# Reworking a minibinder against a PadR-family regulator

The binder covered a largely helical surface of a bacterial PadR N-terminal domain-containing transcription regulator. Leucine, valine and isoleucine side chains lay there alongside histidines, charged residues and adjoining loops.

Target sequence: MLTLKQDHSELVVLSVLAIGPSYGYAISKDIAARSDGHFKLSPSGMYPLLTKLEKNGLVTTGWEEVKAAGADPDSTGRRRKWYTLSDKGHKQLTKRIEHHRQVQSILDGFVMPSNQSAPESELANG

Starting binder, 66 residues in three helices: MSEEEKKIKEIKNIAVKFFKKAREDKSEGAIVYYALGLPFASLLFEEALKAGNIEGLREFFRLIRQ

Computed backbone of the complex, before any changes:
Amino acid sequence: MLTLKQDHSELVVLSVLAIGPSYGYAISKDIAARSDGHFKLSPSGMYPLLTKLEKNGLVTTGWEEVKAAGADPDSTGRRRKWYTLSDKGHKQLTKRIEHHRQVQSILDGFVMPSNQSAPESELANG
Amino acid sequence: MSEEEKKIKEIKNIAVKFFKKAREDKSEGAIVYYALGLPFASLLFEEALKAGNIEGLREFFRLIRQ
């Protein structure tokens, strides 16, 4: 229903990988299930995004052999690319979330009736 | 209720829903709900400011403060 802007889609994908390593289809399914039908990020939109994140060093990748249907341990079948959030990826996720919190705090302070206290974020010293 | 007001209210309700899910989630998955709420909050801020709907923004902040 809602199509995310690319920077918001990146943030959501990074957040899923913060839980643990995953592969593209599983990431897409997790987002769809949690979004309660309000939007989805299809594989065709997600794989270029994952490639960009890898190129920028925010995720790292590896390969895992996927057993054939029926879980036959002797079957050599398809490989799937696993994505793991890098250290840089964790830092970027934290930074982007903090940025959004700061924007929300500023707007909250602007639109809400004052009761004589400055919002804590406006008084924060590093 | 105008179409603009209905749209803003719907976006607000979706954003609030995700932020409350994030707060209530006891697992590592809480961050995903927060991240899902952010684009709806951004859209809400954009649409409400464009429409001059300051009360819609105030209602959003009241709901997420709880």

Every structure and every effect on binding described here was computed, not measured. Each step made substitutions in the binder and was compared with the running best, which changed only where stated.

## 1. R58K, F61I

With R58K and F61I, predicted affinity was lower. In binder helix 3, Arg58 had hydrogen-bonded to the backbone of target Val111, whereas lysine touched only target Met112. Isoleucine at 61 lost the phenyl ring's contacts with target Gln104 and Leu107, so both new side chains may have lacked reach.

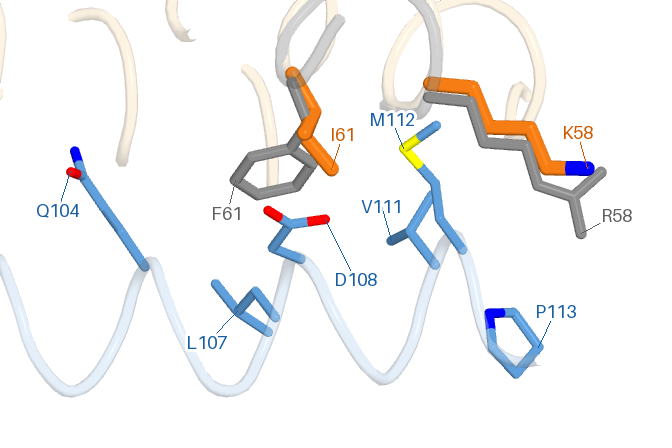
F61I and R58K, with old side chains gray, new ones orange, and target residues including Gln104, Val111 and Met112 blue. Throughout, dashed lines are the polar contacts of just the one model drawn; the discussion ignores those that don't recur across predictions.

## 2. F40Y, L57K

F40Y with L57K was expected to reduce affinity sharply. Tyr40 in binder helix 2 added a hydrogen bond to the backbone of target His38, but Lys57 gave up leucine's packing against target Leu107 and Val111, and the binder shifted. A charge probably suited that nonpolar patch poorly.

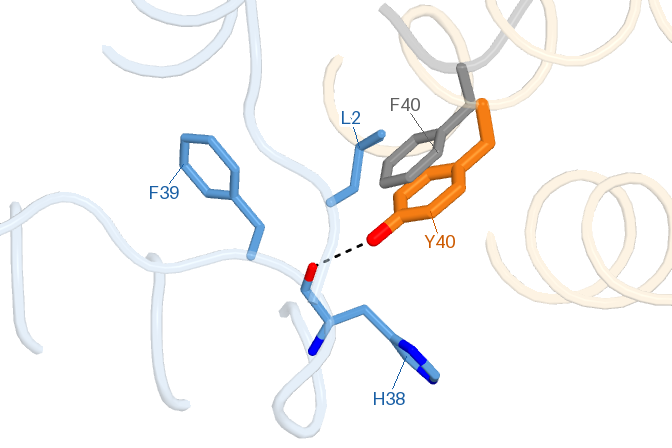
F40Y beside target Leu2, His38 and Phe39.

## 3. F45I, R65W

The pair F45I and R65W was predicted to destabilize the complex. The smaller binder Ile45 still reached target Leu107 but not Gln104. At the binder's C-terminal end, tryptophan replaced a salt bridge to target Asp108 with a hydrogen bond, plausibly a poorer match for a carboxylate.

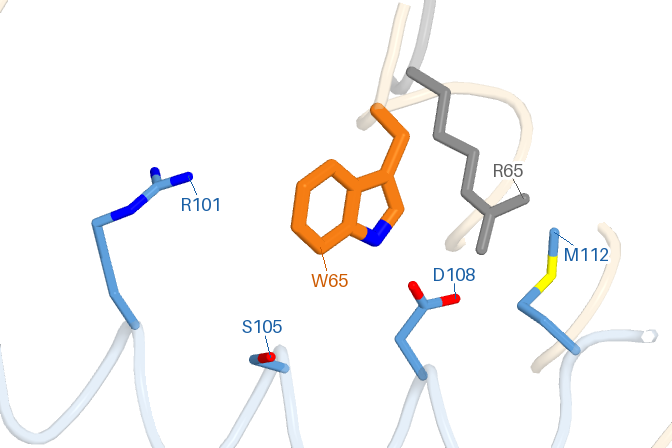
R65W near target Arg101, Asp108 and Met112.

## 4. Y34W, L38S

Y34W and L38S made the design far less likely to bind, by the model. In helix 2, Tyr34 had rested on target Ile97, and Leu38 on target Leu11 and His100. The variant could not be placed reliably, so loss of leucine's nonpolar bulk remained only a possible cause.

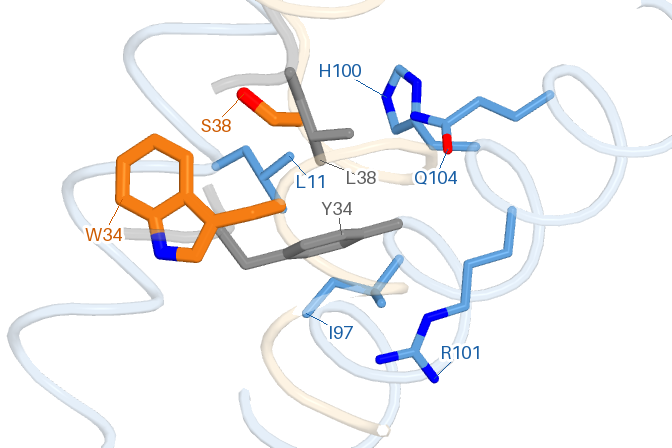
L38S and Y34W, overlaid on the earlier pose, near target Leu11, Ile97 and His100.

## 5. Y34L, L43E, F60Y

Predicted affinity hardly moved with Y34L, L43E and F60Y, and they were not kept. Leucine at 34 preserved the contact with target Ile97, suggesting that a ring was unnecessary there. Binder Glu43 found no steady partner, and Tyr60 gained a hydrogen bond to target Gln104 without net benefit to the set.

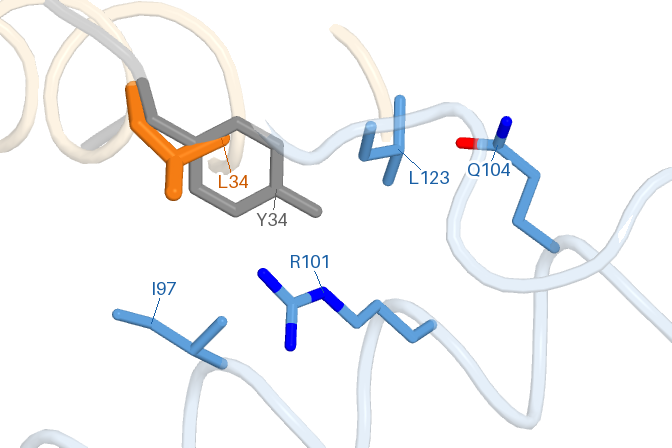
Y34L with target Ile97, Arg101 and Gln104.

## 6. P39A, L43E

P39A together with L43E was expected to enhance affinity, and this became the running best. Binder Ala39 kept proline's contact with target His8 but lost target Leu4, which Glu43 now met. Binder Lys21 also gained a salt bridge to target Asp36. Removing a proline may have relaxed helix 2, though P39A was never tried alone.

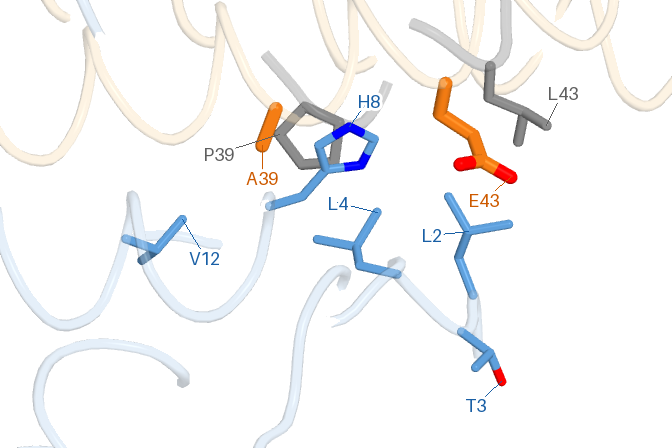
P39A and L43E near target Leu2, Leu4 and His8.

## 7. L36N, E43M, F61Q

Combining L36N, E43M and F61Q gave much lower predicted affinity. Binder Leu36 had nestled among target Val12, Arg34, Ser35 and Phe39, a site that asparagine only grazed. Gln61 held none of the phenylalanine's contacts, while Met43 stayed against target Leu4. Turning two hydrophobic anchors polar was the likely cost.

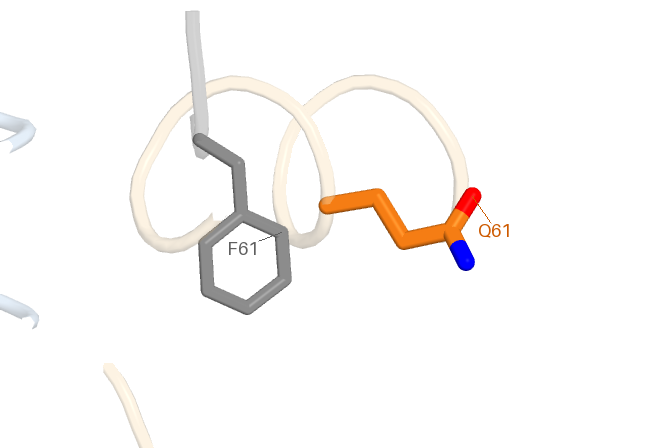
F61Q, with the old binder overlaid on the new pose.

## 8. V32Y, F61Y

V32Y and F61Y were predicted to destabilize the complex severely. Binder Tyr32 lost valine's contact with target Ile19 and hydrogen-bonded to the backbone of target Ile31, while binder Tyr33 and Leu36 lost target Arg34. Tyr61 retained most of its packing and hydrogen-bonded to target Gln104. Crowding at 32 was possible, but the contacts did not clearly explain so large a drop.

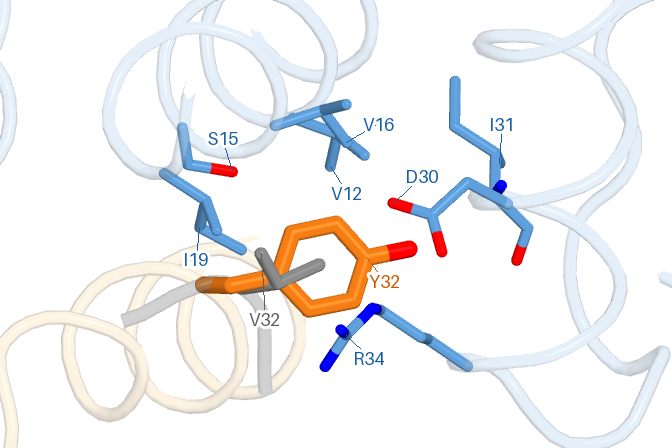
V32Y among target Val12, Ser15, Val16, Ile19 and Arg34.

## 9. I11Y, E28K, Y34L, R65K

By the model, the design with I11Y, E28K, Y34L and R65K was more likely to bind, and all four were carried forward. Tyr11 in helix 1 still lay against target Leu2, which binder Glu10 now also touched, and position 28 still skimmed target Ile19. Leu34 kept target Ile97 but lost Arg101; Lys65 kept the salt bridge to target Asp108 but lost Met112. These contacts offered no clear reason for the gain.

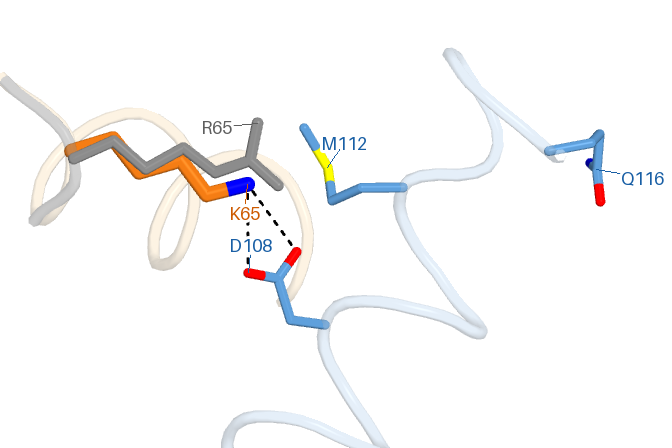
R65K beside target Asp108 and Met112.

## 10. L36E, R58I

A large loss of affinity was expected from L36E and R58I. No dependable pose emerged. Glutamate may have put a charge where leucine had met target Val12 and Phe39, and an isoleucine side chain could not supply arginine's hydrogen bond to target Val111.

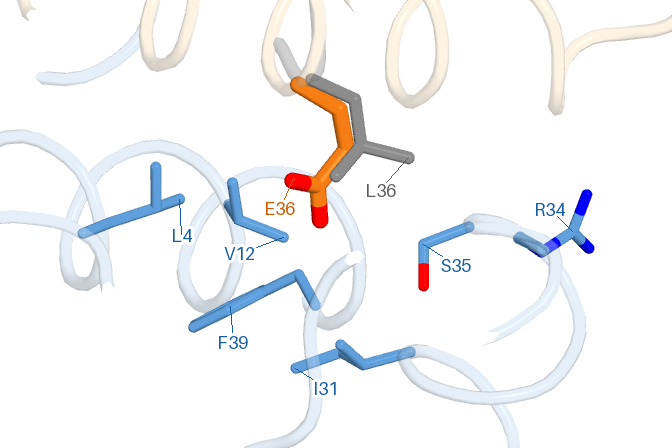
L36E, overlaid on the earlier pose, near target Val12, Ser35 and Phe39.

## 11. K9E, L63R

K9E and L63R left predicted affinity about the same, and the running best stood. Neither position, in helices 1 and 3 respectively, had steady contact with the target before or after, which probably explained the tolerance.

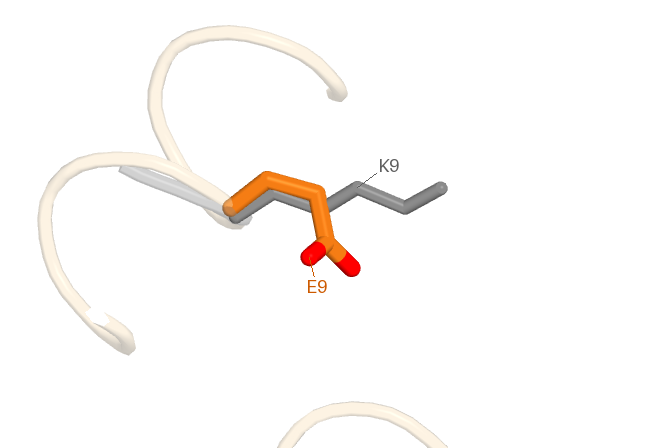
K9E on the binder, with no target residue close enough to draw.

## 12. K9E, K17Y, G56A

With K9E, K17Y and G56A, the design was about as likely to bind, by the model, and was set aside. Binder Tyr17 exchanged lysine's salt bridge to target Asp36 for a hydrogen bond, plus packing against Asp36 and His38, perhaps an even trade. Positions 9 and 56 stayed off the interface.

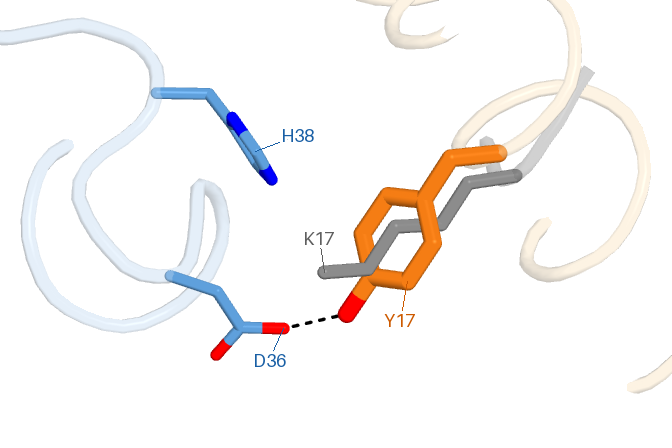
K17Y beside target Asp36 and His38.

## 13. L38W, F61K

Predicted affinity was far lower after L38W and F61K. Binder Trp38 touched target His100 but lost Leu11 and Ile97. Lys61 formed a salt bridge with target Asp108 but lost Gln104, Leu107 and Val111. The new charge pair apparently could not offset the missing packing.

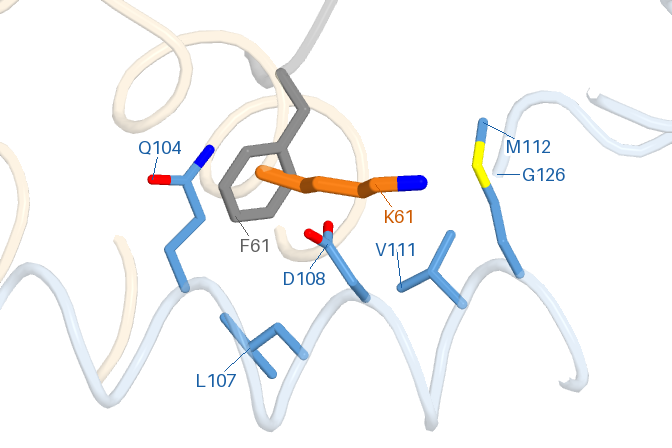
F61K near target Leu107, Asp108, Val111 and Met112.

## 14. K17Y, S42G, K65R

K17Y, S42G and K65R had little predicted effect on the complex's stability and were not retained. Binder Tyr17 repeated its earlier trade, Gly42 lost serine's hydrogen bond to target His100, and Arg65 kept the salt bridge to target Asp108 while adding Met112. Gains and losses may have cancelled.

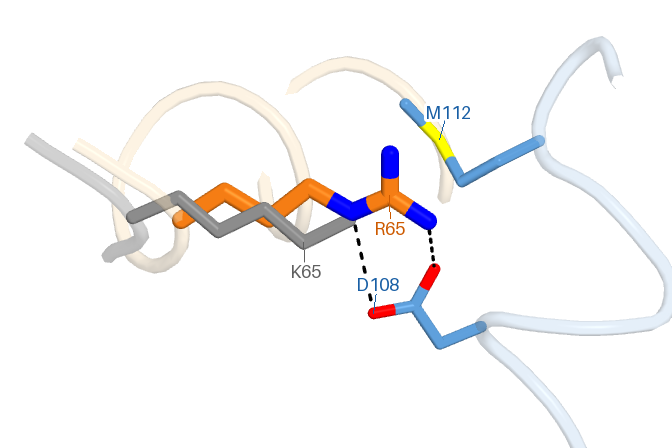
K65R with target Asp108 and Met112.

## 15. D25S, G37A, S42G

D25S, G37A and S42G were predicted to stabilize the complex, giving a new running best. Neither loop position 25 nor helix position 37 had steady target contacts. Gly42 again lost the bond to target His100 and only brushed His8, while binder Glu43 gained target Lys5. Alanine at 37 may have steadied helix 2, but the contacts left the cause open.

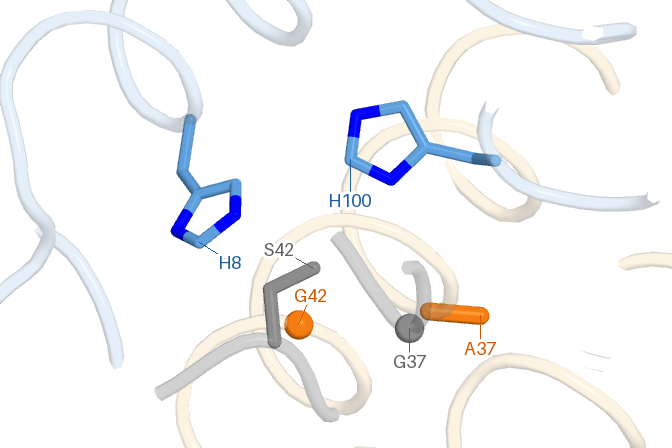
S42G and G37A with target His8 and His100.

## 16. Y33F, F40Q, F45H

Y33F, F40Q and F45H were expected to reduce affinity. Binder Phe33 still met target Arg34, and His45 still met target Gln104 and Leu107. Gln40, however, lost the ring's packing against target Leu4, His38 and Phe39, making it the likeliest contributor.

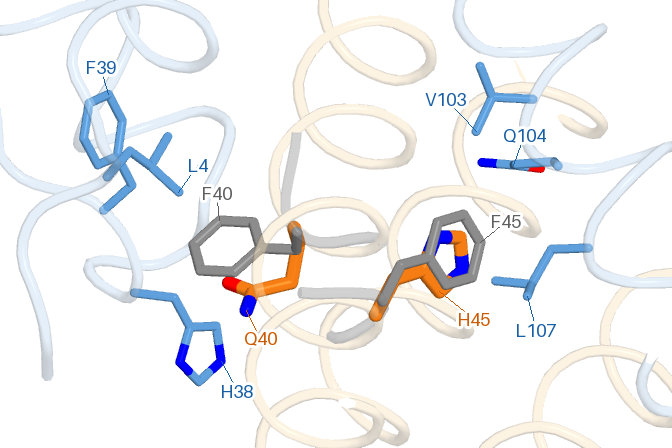
F45H and F40Q with target Leu4, His38, Phe39, Gln104 and Leu107.

## The final design and what the target favors

The best design came from step 15, with far higher predicted affinity than the start. It carried I11Y, D25S, E28K, Y34L, G37A, P39A, S42G, L43E and R65K.

Final sequence: MSEEEKKIKEYKNIAVKFFKKARESKSKGAIVYLALALAFAGELFEEALKAGNIEGLREFFRLIKQ

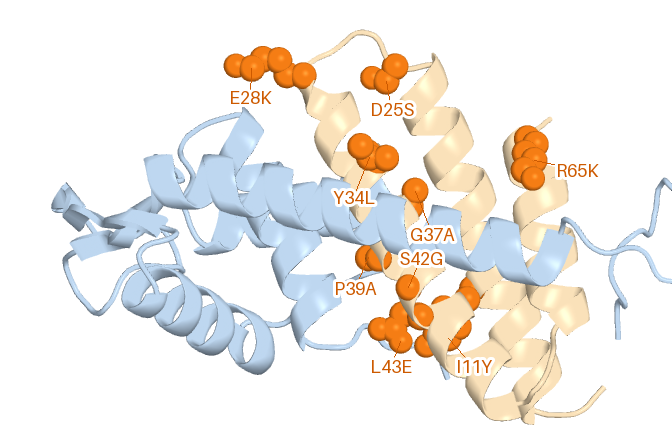
The final complex, with the target pale blue, the binder pale orange and side chains changed from the start as orange spheres.

Because substitutions always came in groups, preferences at single positions remained inferences. The predictions favored a hydrophobic face on binder helix 2: compact Val32 against target Val16 and Ile19, Leu36 against target Val12 and Phe39, Leu38 against target Ile97 and His100, and phenylalanines at 40 and 45. Alanines at 37 and 39 accompanied gains, as did Glu43, which ended up hydrogen-bonded to target His8 and the backbone of Lys5. On helix 3, binder Leu57 and Phe61 covered the patch around target Val111.

Around this core, the predictions favored Arg58 for the backbone of target Val111, lysine or arginine at 65 for target Asp108, and either lysine or tyrosine at 17 for target Asp36. They disfavored designs with polar replacements at binder positions 36, 40, 57 or 61, a bulky ring at 32, or a much smaller or larger side chain at 38, even when new hydrogen bonds or salt bridges appeared.